Researcher: A tryptophan on a beta strand, among leucines and acidic side chains, marks this site on the YopX protein domain-containing protein from Fletchervirus. The binder is a nanobody.

The target reads: MKLDYRVWDDKNKKFYYNENPIDGDVELFTGYIDENGNKIYAGDILEHLTWVEEYMEDEAHEELIYEIVCFDIKDGLYSKLSDGCCGWYFEHFMDDKNNKIKEMWLSGNIHENMNLLKDEE

The starting binder reads: QVQLVESGGGLVQAGGSLRLSCAASGSTFSRRSMGWYRQAPGKQRDFLAVIFIAGNIKYADSVKGRFTISRDNAKNTAYLQMNSLKVEDTAVYYCAALGIRGRGNTYWGQGTQVTVSS

Up, down or flat: where does N56R+T106S, in the binder's CDR2 and CDR3 loops, take predicted binding?

Modeller: Every structure and outcome here is computed rather than measured. The starting binder has no reliable placement on the target, so neither old residue has contacts to describe. Predicted binding goes down. The mutant is no more clearly placed, which leaves the cause open. The start remains the incumbent, the best design so far and the one that receives the next change.

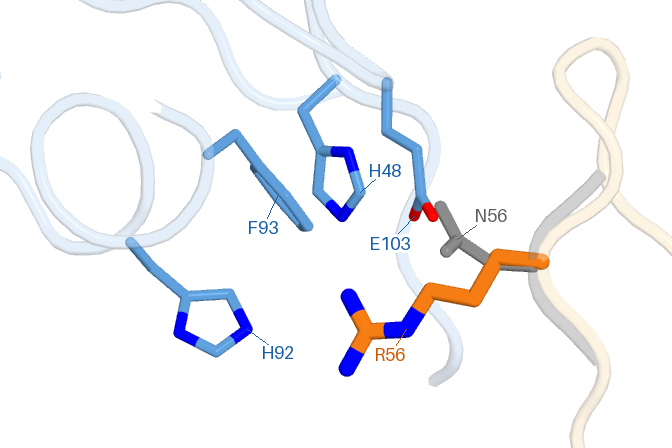
N56R near target H48, H92, F93 and E103, with the old binder laid onto the new pose, the old side chain gray, the new one orange and target residues blue. Here and below, any dashes link polar atoms that lie close in one sampled model; the text goes by what most predictions agree on, which may be fewer bonds.

Researcher: Is S33T, in CDR1, predicted to be at least as good as the incumbent?

Modeller: S33 has no assignable contacts either. Yes, the mutant surpasses the incumbent in the prediction and replaces it. The binder now takes a definite position, with T33 just grazing target L64 and Y66. Threonine's extra methyl may suit that hydrophobic patch or steady the loop, though such light contact explains little.

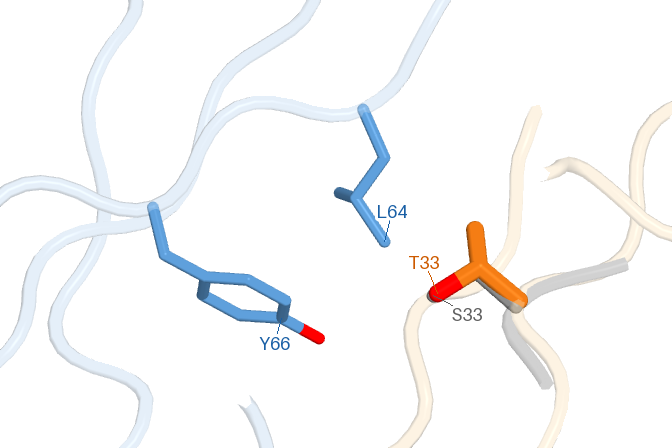
S33T beside target L64 and Y66.

Researcher: What happens to predicted affinity with N56D+K58D in CDR2?

Modeller: N56 hydrogen-bonds to target N36, E47 and the L106 backbone, and both old residues rest against the target's tryptophan, W105. Predicted affinity falls sharply, and no dependable pose remains. Two new carboxylates are probably repelled by this acidic surface, but their effects can't be separated.

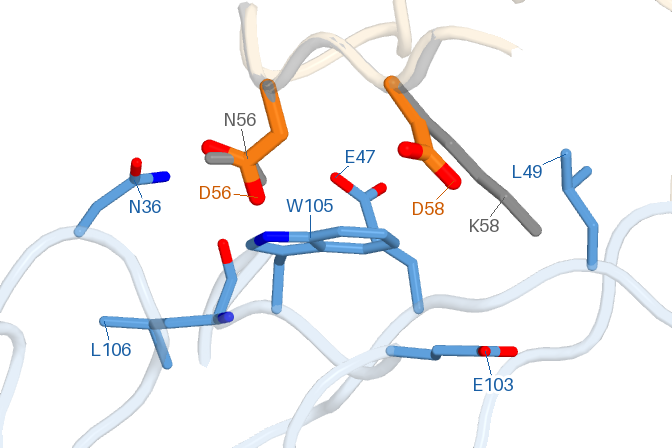
N56D+K58D laid onto the earlier pose, with target N36, E47, E103 and W105.

Researcher: With I100E+T106Y in CDR3, does modelled binding go down?

Modeller: I100 lies against target Y66 and L117, and T106 against target H61. Yes, it drops steeply in the model, and the placement becomes uncertain. Glutamate puts a charge into a hydrophobic contact near the target's acidic tail, while tyrosine may crowd H61. Either could be responsible.

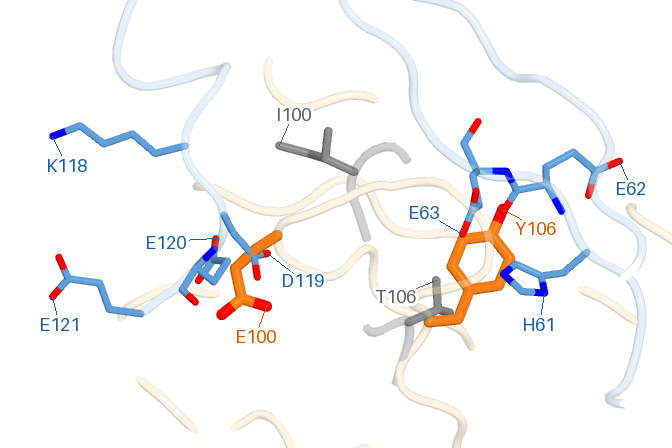
I100E+T106Y laid onto the earlier pose, with target H61, E62, D119 and E120.

Researcher: After A54S+G99V+R101L, is binding expected to decline?

Modeller: A54 in CDR2 touches target S107. In CDR3, G99 and R101 both form backbone-to-backbone hydrogen bonds with target L64, and R101 also leans on target T50, E63 and I65. No, expected binding goes up instead, and all three changes carry forward.

S54 keeps its contact and adds a hydrogen bond to target E47. The backbone bonds survive, L101 sits against target E63 and I65, and binder T106 gains a hydrogen bond to target H61. The new hydroxyl may help, as may valine's preference for an extended backbone, but no single change can take the credit.

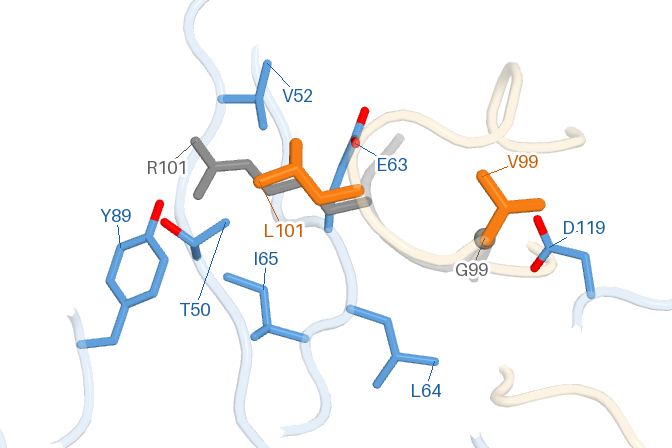
G99V+R101L with target T50, E63, L64 and I65.

Researcher: Does F52K+N56H+L101H strengthen the predicted hold?

Modeller: F52 in CDR2 nestles among target E47, H48, L49, L64 and W105. N56 has its hydrogen-bond network, and L101 lies along the target's L64 strand. No, predicted binding gets much weaker, with no trustworthy pose. Replacing two hydrophobic side chains and a polar anchor together plausibly removes too much of the interface.

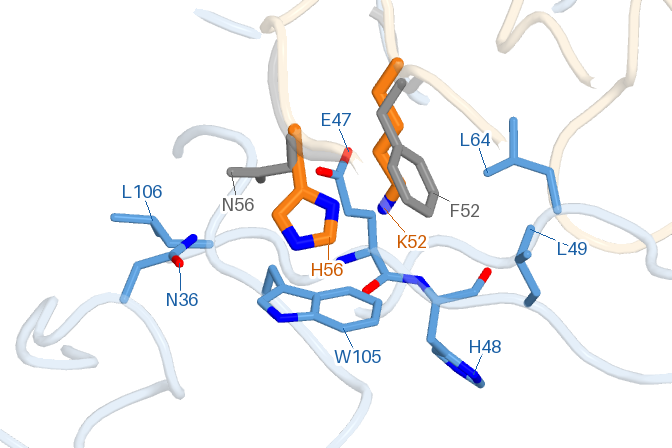
F52K+N56H laid onto the earlier pose, with target N36, E47, L49 and W105.

Researcher: And N56I alone: is the prediction up, down or flat?

Modeller: The asparagine links target N36, E47 and the L106 backbone while touching W105. Far down, and the model can no longer place the binder reliably. Isoleucine is similar in size, but its side chain cannot hydrogen-bond, which suggests that the amide is what this position needs.

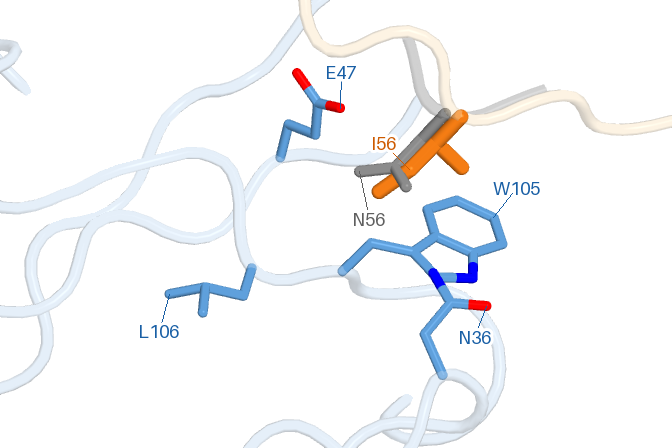
N56I among target N36, E47, W105 and L106.

Researcher: Does R31K in CDR1 at least equal the incumbent in the model?

Modeller: R31 rests on target E120. Yes, predicted binding roughly matches, so the incumbent stays. Lysine only brushes E120, and the backbone bond between binder V99 and target L64 drops out. Keeping the positive charge may be enough here.

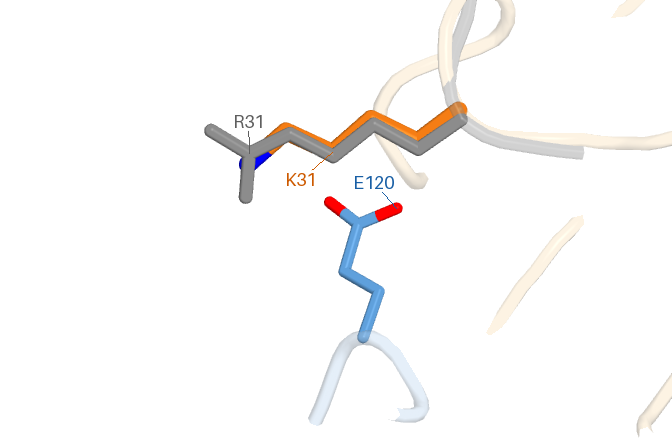
R31K beside target E120.

Researcher: What does S54Y+N56Y+R103E do to computed affinity?

Modeller: S54 and N56 both hydrogen-bond to target E47. R103 in CDR3 bonds to the backbone of target S82 and L117 and touches D119. Computed affinity falls a long way, leaving no credible pose. The tyrosines may be too large for the polar network, and glutamate would face an acidic neighbour.

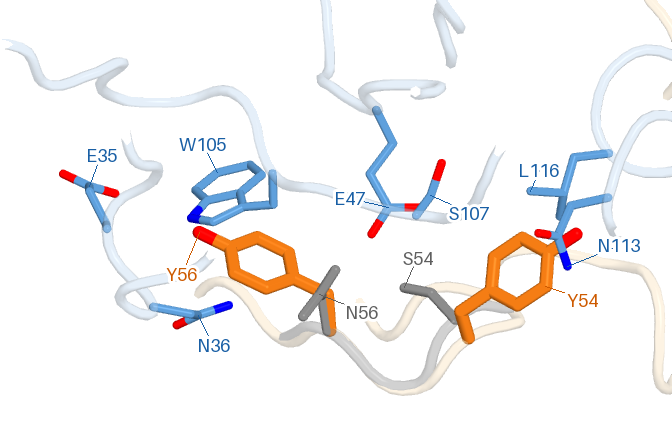
S54Y+N56Y laid onto the earlier pose, with target N36, E47, W105 and S107.

Researcher: If V99Y goes in, does predicted binding drop?

Modeller: V99 meets the target through its backbone bond to L64. Yes, the predicted drop is large. Yet Y99 keeps that bond and reaches target D119, while binder I100 gains packing and a backbone hydrogen bond there too. The contacts don't explain the loss, and added contacts evidently need not mean a better design.

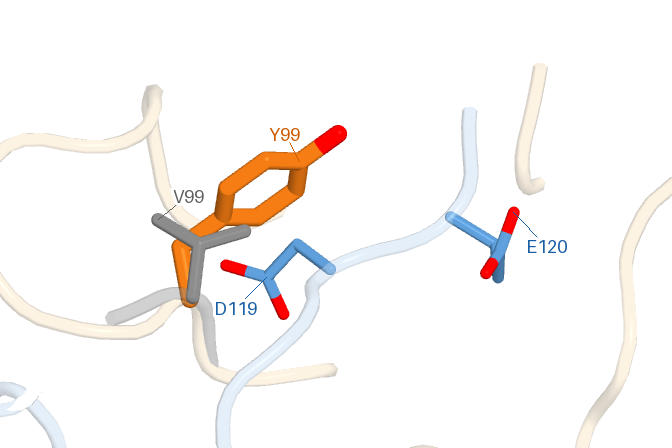
V99Y with target D119 and E120.

Researcher: After K58N, is modelled binding lower?

Modeller: In the incumbent, K58 forms a salt bridge with target E103 and lies against W105. Yes, modelled binding is much lower, and the pose becomes unreliable. Asparagine is short and neutral, so it probably supplies neither the charge for the glutamate nor the long carbon chain for the ring.

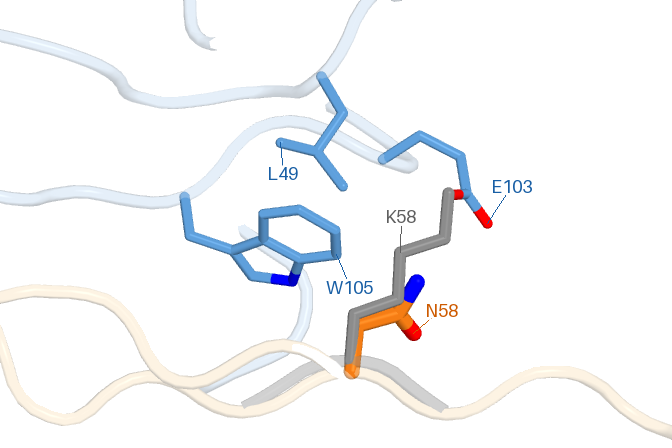
K58N laid onto the earlier pose, with target L49, E103 and W105.

Researcher: Is I53V+N105K expected to tighten the hold?

Modeller: I53 in CDR2 touches target L116, while N105 in CDR3 has no consistent partner. Yes, predicted binding strengthens, and this mutant becomes the incumbent.

V53 still touches L116, and K105 has no consistent partner either. Elsewhere, binder T33, V99 and L101 gain packing against target L64, E63 and T50 respectively, while F52 loses target H48. The smaller valine may let the binder settle differently, or lysine may attract the acidic target from a distance.

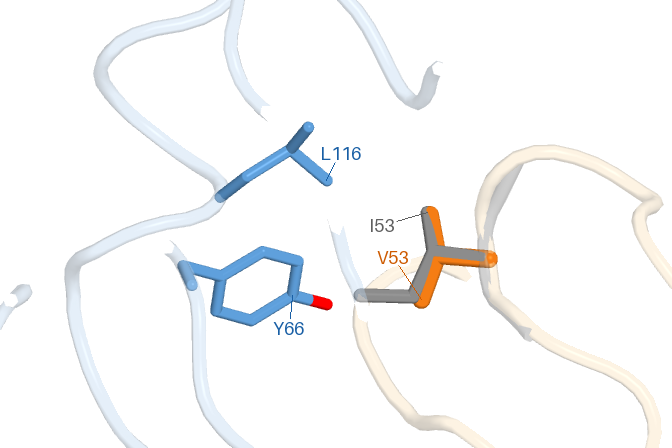
I53V with target Y66 and L116.

Researcher: Which way does predicted binding move with R31T+K58Y?

Modeller: R31 now has no lasting contact, whereas K58 still engages target E103 and W105. It moves far down, with no convincing placement. Losing the salt bridge is the likelier cause, given K58N, though R31T removes a positive charge as well.

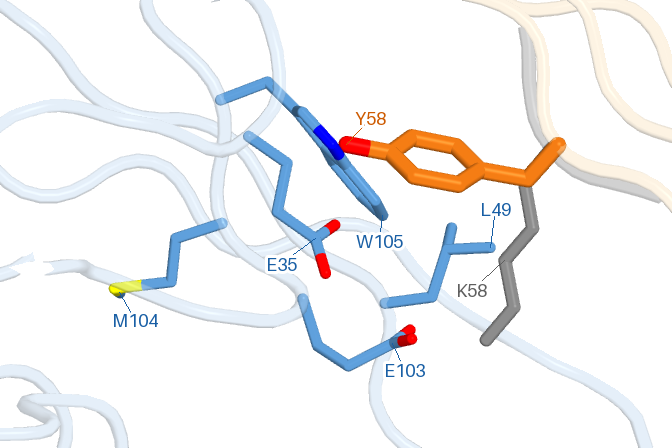
K58Y laid onto the earlier pose, with target L49, E103 and W105.

Researcher: V99G+L101R restores two starting residues. Does it keep up with the incumbent in the prediction?

Modeller: V99 touches target E63, L101 touches target T50, E63 and I65, and both pair with the L64 backbone. No, it is predicted to fall far short. The backbone bonds persist, but the pair's packing shrinks to R101 against I65. Binder T33 and I100 also lose target L64, although framework R45 picks up target E59. So valine and leucine matter as a pair, probably by seating CDR3 along the strand.

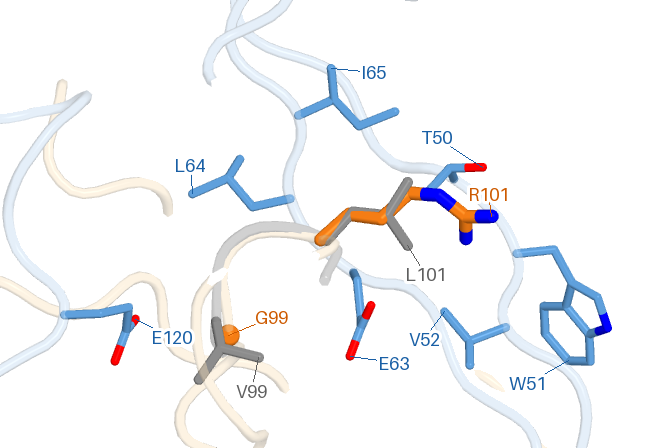
V99G+L101R with target T50, E63, L64 and I65.

Researcher: How does expected affinity respond to V50L+K58R+L101I?

Modeller: V50 in CDR2 contacts target L49, K58 holds target E103 and W105, and L101 covers target T50, E63 and I65. Expected affinity falls heavily, and no reliable pose emerges. Each change preserves chemical class, so shape seems to matter at one or more of these positions.

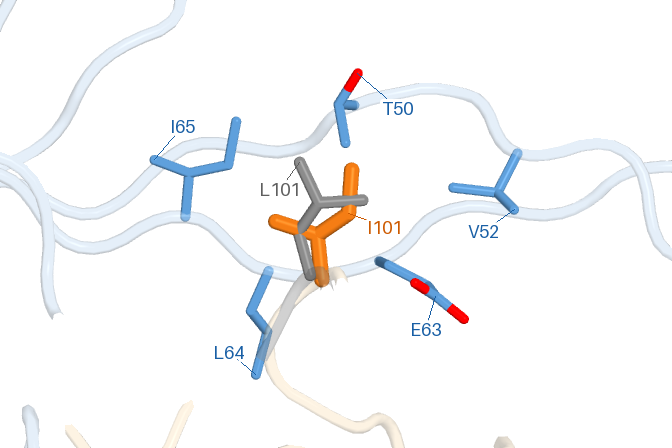
L101I with target T50, E63, L64 and I65.

Researcher: Does I100Y+L101F lower predicted binding?

Modeller: I100 fits against target L64, Y66 and L117, and L101 against target T50, E63 and I65. Yes, the prediction drops greatly. Y100 touches target I65 and Y66 and hydrogen-bonds to S82, while F101 trades target T50 for W88. Meanwhile binder T33, F52 and V99 lose their packing on target L64, L49 and E63 respectively. The rings may gain their contacts by displacing the rest of the interface.

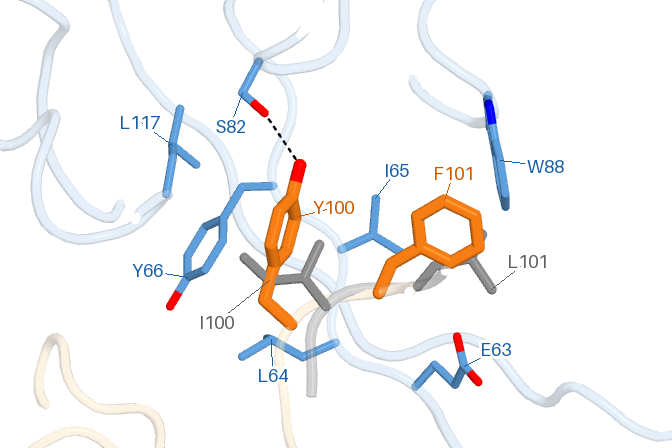
I100Y+L101F with target I65, Y66, S82 and W88.

Researcher: Is computed binding reduced after R32F+G104T?

Modeller: R32 in CDR1 only skims target E120, as G104 in CDR3 does target E63. Yes, computed binding is greatly reduced. F32 rests on E120, T104 still hardly meets E63, and binder R45 reaches target E59. But V99 loses its packing on target E63, I100 loses target L64, and R103 loses its bond to target L117. Removing a charge or a flexible glycine could each unsettle CDR3.

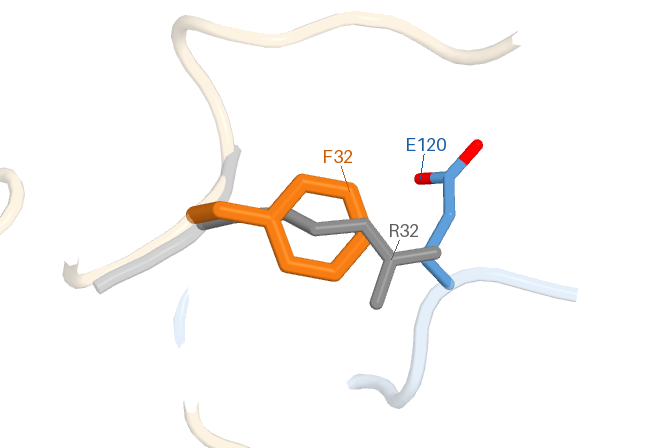
R32F beside target E120.

Researcher: Does R32K give a stronger predicted grip?

Modeller: R32 has just that glancing contact with target E120. No, predicted binding gets weaker. Lysine touches E120 just as lightly, while binder T33 and V99 lose packing on target L64 and E63. The charge is unchanged, so arginine's shape may support the loops indirectly.

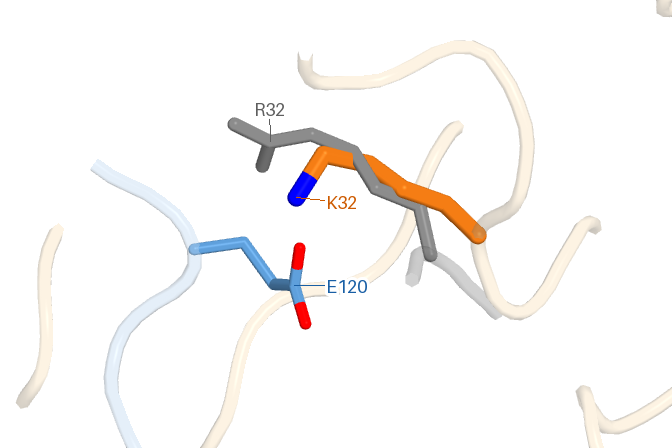
R32K beside target E120.

Researcher: Which design comes out best, and what does this target want?

Modeller: The best carries S33T+I53V+A54S+G99V+R101L+N105K. It is predicted to bind far better than the start, with moderate confidence in the interface.

Its sequence is: QVQLVESGGGLVQAGGSLRLSCAASGSTFSRRTMGWYRQAPGKQRDFLAVIFVSGNIKYADSVKGRFTISRDNAKNTAYLQMNSLKVEDTAVYYCAALVILGRGKTYWGQGTQVTVSS

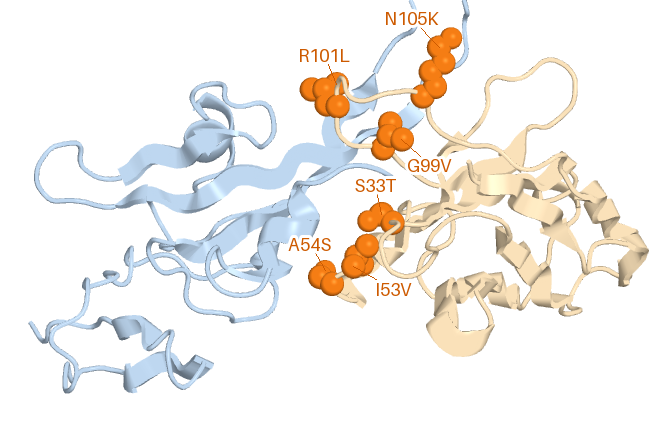
The whole final complex, with the target pale blue, the binder pale orange and side chains that differ from the start as orange spheres.

The predictions favor a CDR2 fitted around target W105. Binder N56 supplies an amide for hydrogen bonds and K58 a long, positive side chain for target E103, each supported by a single-change mutant. F52 provides aromatic packing and S54 a small hydroxyl, though neither is tested alone.

They also favor a CDR3 whose backbone pairs with target L64, with medium-sized aliphatic side chains at V99, I100 and L101, and with R103 reaching the target's tail. In CDR1, threonine is preferred at 33 and arginine at 32. Framework Y37, F47 and W108 cover target H61 and E62, but their importance is untested.

On these predictions, avoid adding negative charge against this acidic surface, putting aromatic rings at binder positions 99 to 101, or replacing N56 or K58. Even conservative changes can cost predicted binding here.